# Designing an antibody against an archaeal GyrI-like protein

A tryptophan on a helix lies at the heart of this site on an archaeal GyrI-like domain-containing protein, with acidic residues to one side and a largely nonpolar patch to the other. The binder is an antibody Fv. All structures and binding outcomes here are computed predictions, not measurements.

Target: MGSAVESVTCCEEMHKAFDAKANGDVQVGELPAITRVTGRVAWYVYQGPYQDISSEGWDVFWRKFATANLKMEGAPGDVYVCGPGCHKEDRQEKMLTILWAPVV

Starting design: VH: EVQLVESGGGLVQPGGSLRLSCAASGFTISSFAIHWVRQAPGKGLEWVAAIKVSRGTTYYADSVKGRFTISADTSKNTAYLQMNSLRAEDTAVYYCSRPYYGPFLAVWGQGTLVTVSS VL: DIQMTQSPSSLSASVGDRVTITCRASQDTYGLVAWYQQKPGKAPKLLIYSFNNLQSGVPSRFSGSRSGTDFTLTISSLQPEDFATYYCQQNFDYPYTFGQGTKVEIK

Numbering is sequential along each chain. H: and L: mark the antibody's heavy and light chains, and target residues, such as the tryptophan W62, have no prefix. Each trial is compared with the reference, the best design so far.

## Trial 1: H:Y101H/H:F104P/L:F92D

The sequence containing H:Y101H/H:F104P/L:F92D is predicted to bind far more loosely. It replaces the aromatic side chains that meet W58 and P76 (H:Y101), W62 (H:F104) and R63 (L:F92). No reliable pose emerges, and the blame cannot be apportioned.

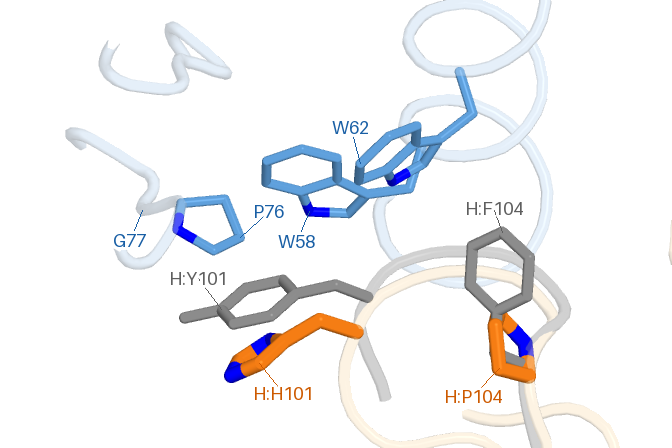
H:Y101H/H:F104P overlaid on the reference pose, with old side chains gray, new ones orange, and target W58, W62 and P76 blue. These views use one predicted model apiece and draw its polar contacts as dashes; the text follows the consensus of the predictions, so the two can differ.

## Trial 2: H:P103K

H:P103K is predicted to benefit binding. The proline in CDR-H3 only grazes D59, whereas lysine forms a salt bridge with it and lies against W62. A charged tip on a long hydrocarbon stem plausibly suits an acid beside an aromatic ring. Although L:Y30 and L:Y49 lose packing, the mutation is carried forward.

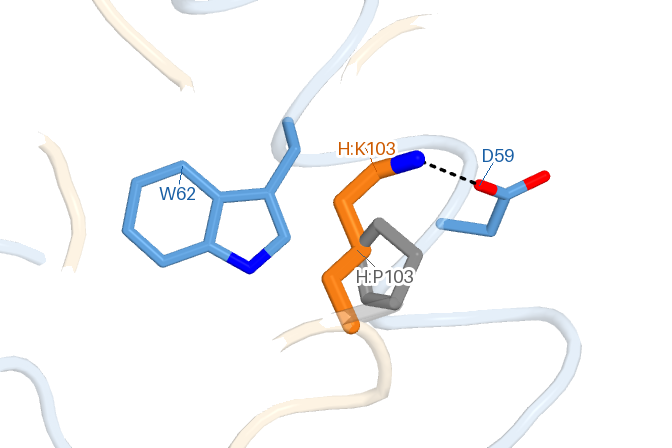
H:P103K beside target D59 and W62.

## Trial 3: H:F104L/L:S50Y/L:Y96F

The H:F104L/L:S50Y/L:Y96F variant's predicted affinity increases greatly. In CDR-L2, serine hardly reaches W62 and M72, but tyrosine packs against both, adds F65 and A66, and hydrogen bonds to the backbone of target L70. Meanwhile, H:L104 eases away from W62, and L:F96 loses a faint contact with D59. Filling the nonpolar patch is a likely explanation, though this trial cannot separate the mutations. All three enter the reference.

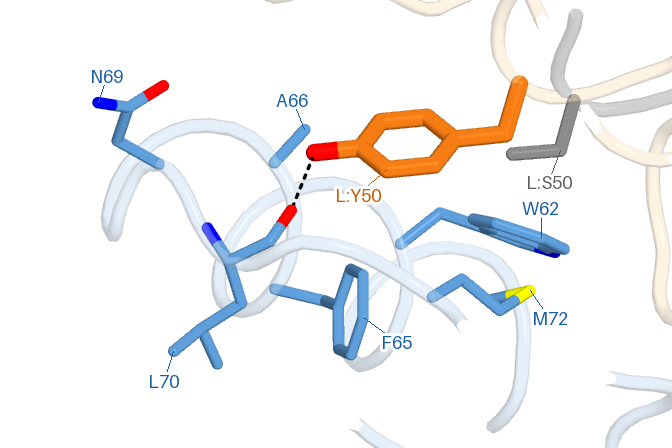
L:S50Y among target W62, F65, A66, L70 and M72.

## Trial 4: H:K103P/L:Y30E/L:F92D

With H:K103P/L:Y30E/L:F92D, the antibody is expected to bind far worse. It gives up the lysine paired with D59 and the rings resting on A66, T67 and R63. The variant cannot be placed with confidence, so its contacts are unknown.

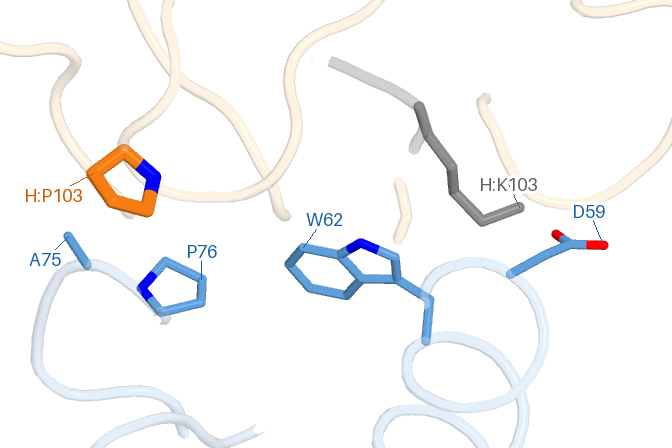
H:K103P overlaid on the reference pose near target D59 and W62.

## Trial 5: H:K103P/H:L104F/L:Y30E

The sequence containing H:K103P/H:L104F/L:Y30E is modelled as binding far more loosely. Phenylalanine regains its packing on W62, but proline forfeits the D59 salt bridge, and glutamate scarcely meets A66 and T67. L:Y50 also loses its hydrogen bond. The recovered packing apparently cannot offset these losses.

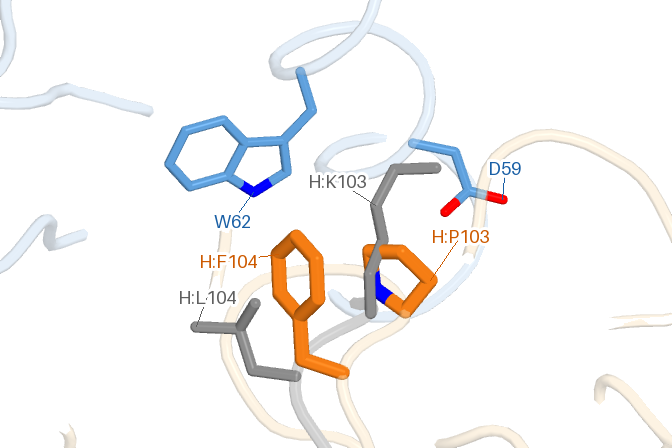
H:K103P/H:L104F beside target D59 and W62.

## Trial 6: H:Y101H/L:Y50S/L:F92D

H:Y101H/L:Y50S/L:F92D is predicted to be highly detrimental to binding. In the reference, both tyrosines press against W62 and hydrogen bond to the target's backbone, at P76 and L70 respectively, while L:F92 rests on R63. Replacing all three leaves no dependable pose.

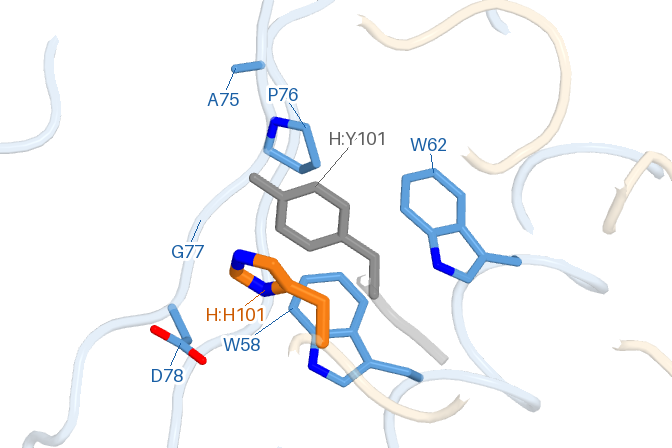
H:Y101H near target W58, W62 and P76.

## Trial 7: L:Y49R/L:Y50W/L:F92E

The L:Y49R/L:Y50W/L:F92E variant's computed affinity falls sharply. Arginine at framework position L:49 loses the contact with P76. Tryptophan covers the nonpolar patch but lacks the hydrogen bond to target L70. Glutamate gains a salt bridge with R63, yet the pose shifts and H:K52 loses its own with E56. A new charge pair need not mean a better interface.

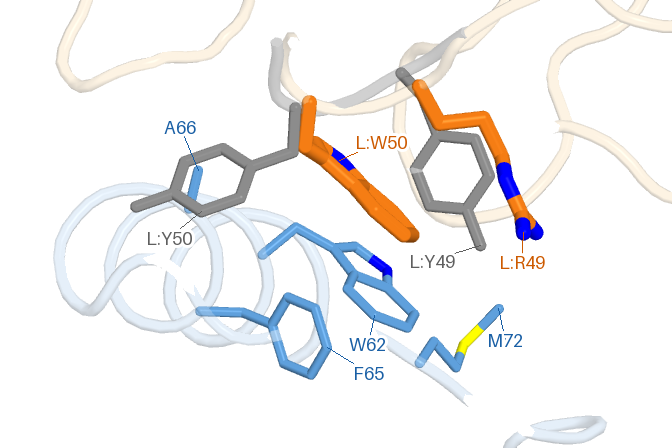
L:Y49R/L:Y50W near target W62, F65, A66 and M72, with the reference overlaid on the new pose.

## Trial 8: L:Y50S

If L:Y50S is made, the antibody is expected to bind far worse. No trustworthy pose remains. This single reversion isolates the tyrosine's importance: serine is presumably too short to span the patch from W62 to M72 or reach the backbone of target L70.

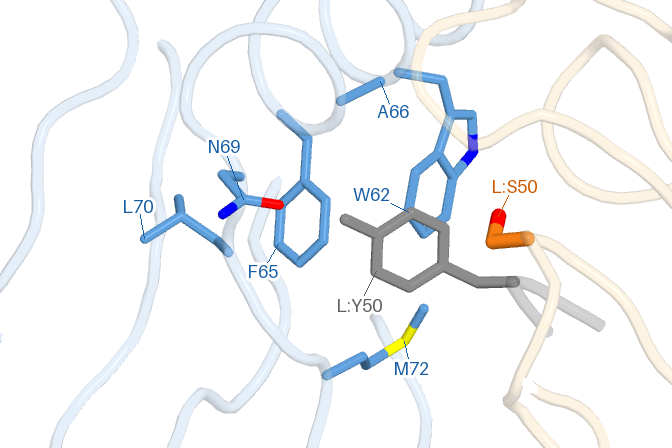
L:Y50S among target W62, F65, A66, L70 and M72.

## Trial 9: H:Y101H/H:K103P/L:Y30E

The sequence containing H:Y101H/H:K103P/L:Y30E is predicted to bind much more loosely. Histidine still meets W58 and P76, but loses the packing on W62 and the hydrogen bond to P76. The H:103 salt bridge, the L:30 contact with T67 and the L:Y50 hydrogen bond also disappear, so the cost may be shared.

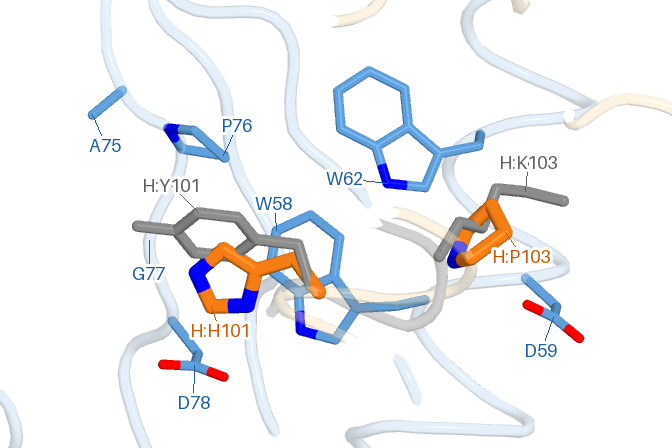
H:Y101H/H:K103P near target W58, D59, W62 and P76.

## Trial 10: L:F92W

L:F92W is predicted to be about neutral for binding. The larger ring in CDR-L3 keeps the contact with R63 and extends to T67, suggesting that phenylalanine already supplies the useful packing. The reference is unchanged.

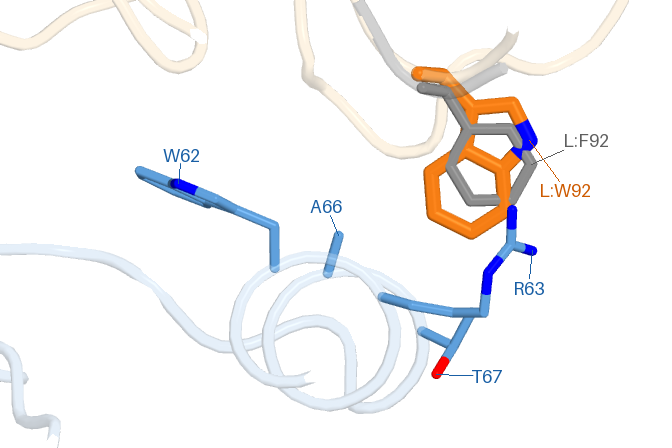
L:F92W beside target R63 and T67.

## Trial 11: L:Y30E

The L:Y30E variant's modelled affinity decreases. This CDR-L1 position keeps A66 but loses T67, and R63 loses both its packing with L:F92 and its salt bridge with L:D93. The added charge may sit poorly against alanine and unsettle the neighbouring contacts.

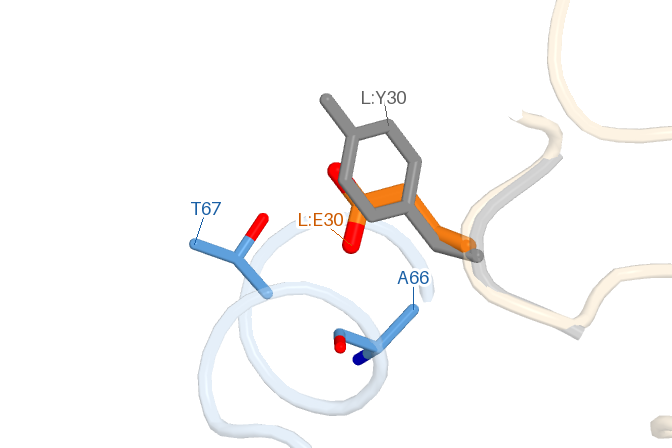
L:Y30E beside target A66 and T67.

## Trial 12: L:Y30L

With L:Y30L, the antibody is expected to bind about equally well. Leucine also keeps A66 and loses T67, while L:Y49 picks up W62. Glutamate's penalty therefore probably reflects its charge more than the missing T67 contact. The reference keeps tyrosine.

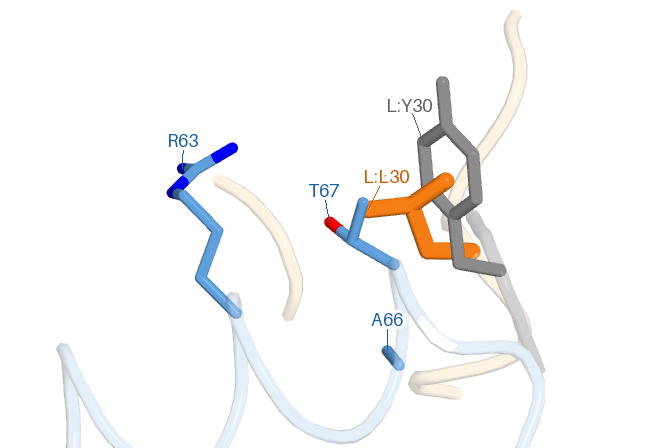
L:Y30L near target R63, A66 and T67.

## Trial 13: H:L104Y

The sequence containing H:L104Y is predicted to bind more loosely. Tyrosine packs against W62, which leucine only brushes, so the contacts do not explain the decline.

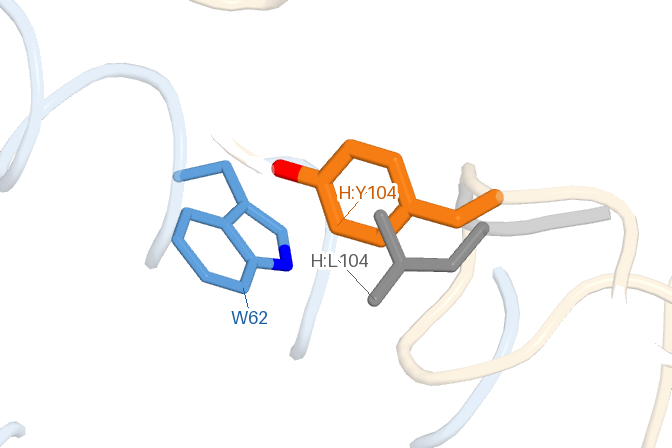
H:L104Y beside target W62.

## Trial 14: H:S31Y

H:S31Y is computed to be roughly neutral for binding. This CDR-H1 position retains Q51 and gains the target's Y50. The extra contact seems to add little, and serine stays.

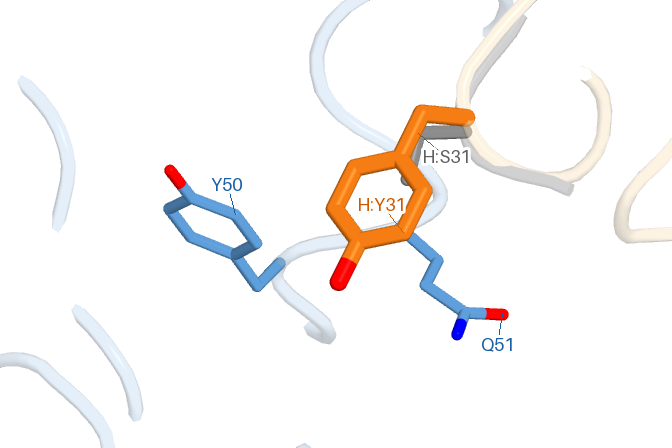
H:S31Y beside target Y50 and Q51.

## Trial 15: H:S30N/H:G102P/L:Y30E

The H:S30N/H:G102P/L:Y30E variant's predicted affinity drops steeply, and its pose is uncertain. In the reference, H:S30 merely skims Q51, as H:G102 does S54 and W58. Proline might distort CDR-H3 between H:Y101 and H:K103, but it is not tested alone, and L:Y30E already carries a penalty.

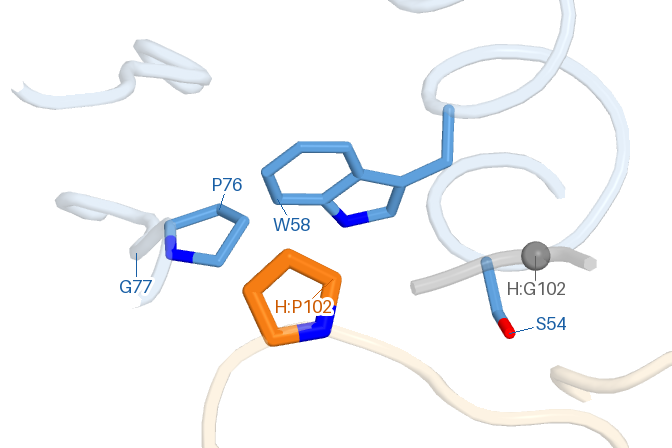
H:G102P overlaid on the reference pose near target S54, W58 and P76.

## Trial 16: H:S30T/L:L32I/L:F92L

If H:S30T/L:L32I/L:F92L is made, the antibody is expected to bind worse. Threonine remains marginal at Q51, and isoleucine preserves the packing on W62 and A66. However, L:L92 hardly reaches R63, and L:Y50 loses A66. Looser light-chain packing may account for the result.

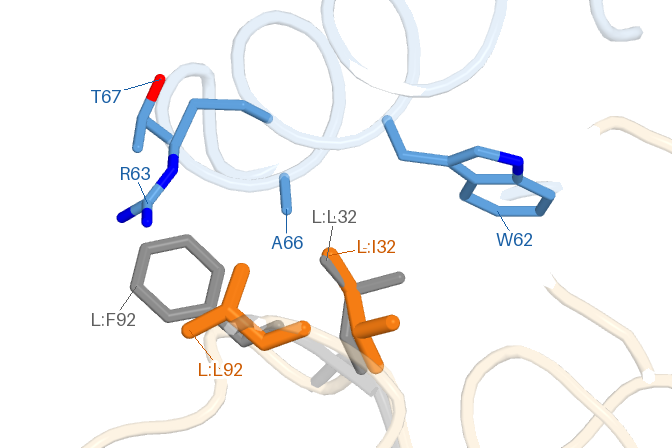
L:L32I/L:F92L near target W62, R63 and A66.

## The design with H:P103K/H:F104L/L:S50Y/L:Y96F

The best design overall is the reference set in trial 3, which is predicted to bind far better than the start, with a confidently modelled interface.

Final design: VH: EVQLVESGGGLVQPGGSLRLSCAASGFTISSFAIHWVRQAPGKGLEWVAAIKVSRGTTYYADSVKGRFTISADTSKNTAYLQMNSLRAEDTAVYYCSRPYYGKLLAVWGQGTLVTVSS VL: DIQMTQSPSSLSASVGDRVTITCRASQDTYGLVAWYQQKPGKAPKLLIYYFNNLQSGVPSRFSGSRSGTDFTLTISSLQPEDFATYYCQQNFDYPFTFGQGTKVEIK

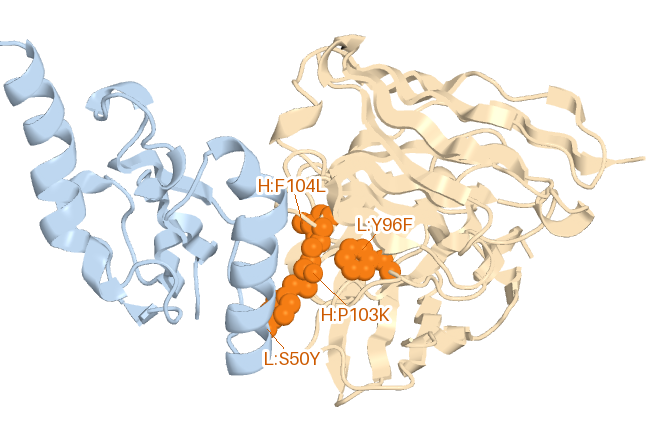
The final complex, with the target pale blue, the antibody pale orange and the mutated side chains as orange spheres.

## What the target wants

The predictions favor surrounding W62 with side chains that combine packing with a polar bond. Tyrosine at L:50 covers the nonpolar patch and reaches the target's backbone, while lysine at H:103 pairs with D59. Single mutations support both. H:Y101 plays a similar part at W58 and P76, although it is only changed alongside other residues.

On the acidic side, H:K52 pairs with E56 and D59, and H:R55 with D52, though neither is tested by mutation. Near R63 and A66, the predictions favor an aromatic ring at L:92 and an uncharged, hydrophobic side chain such as tyrosine or leucine at L:30.

They disfavor serine at L:50, glutamate at L:30, tyrosine in place of leucine at H:104, and the tested combinations that put proline into CDR-H3 or an acid at L:92. Extra contact from larger rings at H:31 or L:92 brings no predicted gain.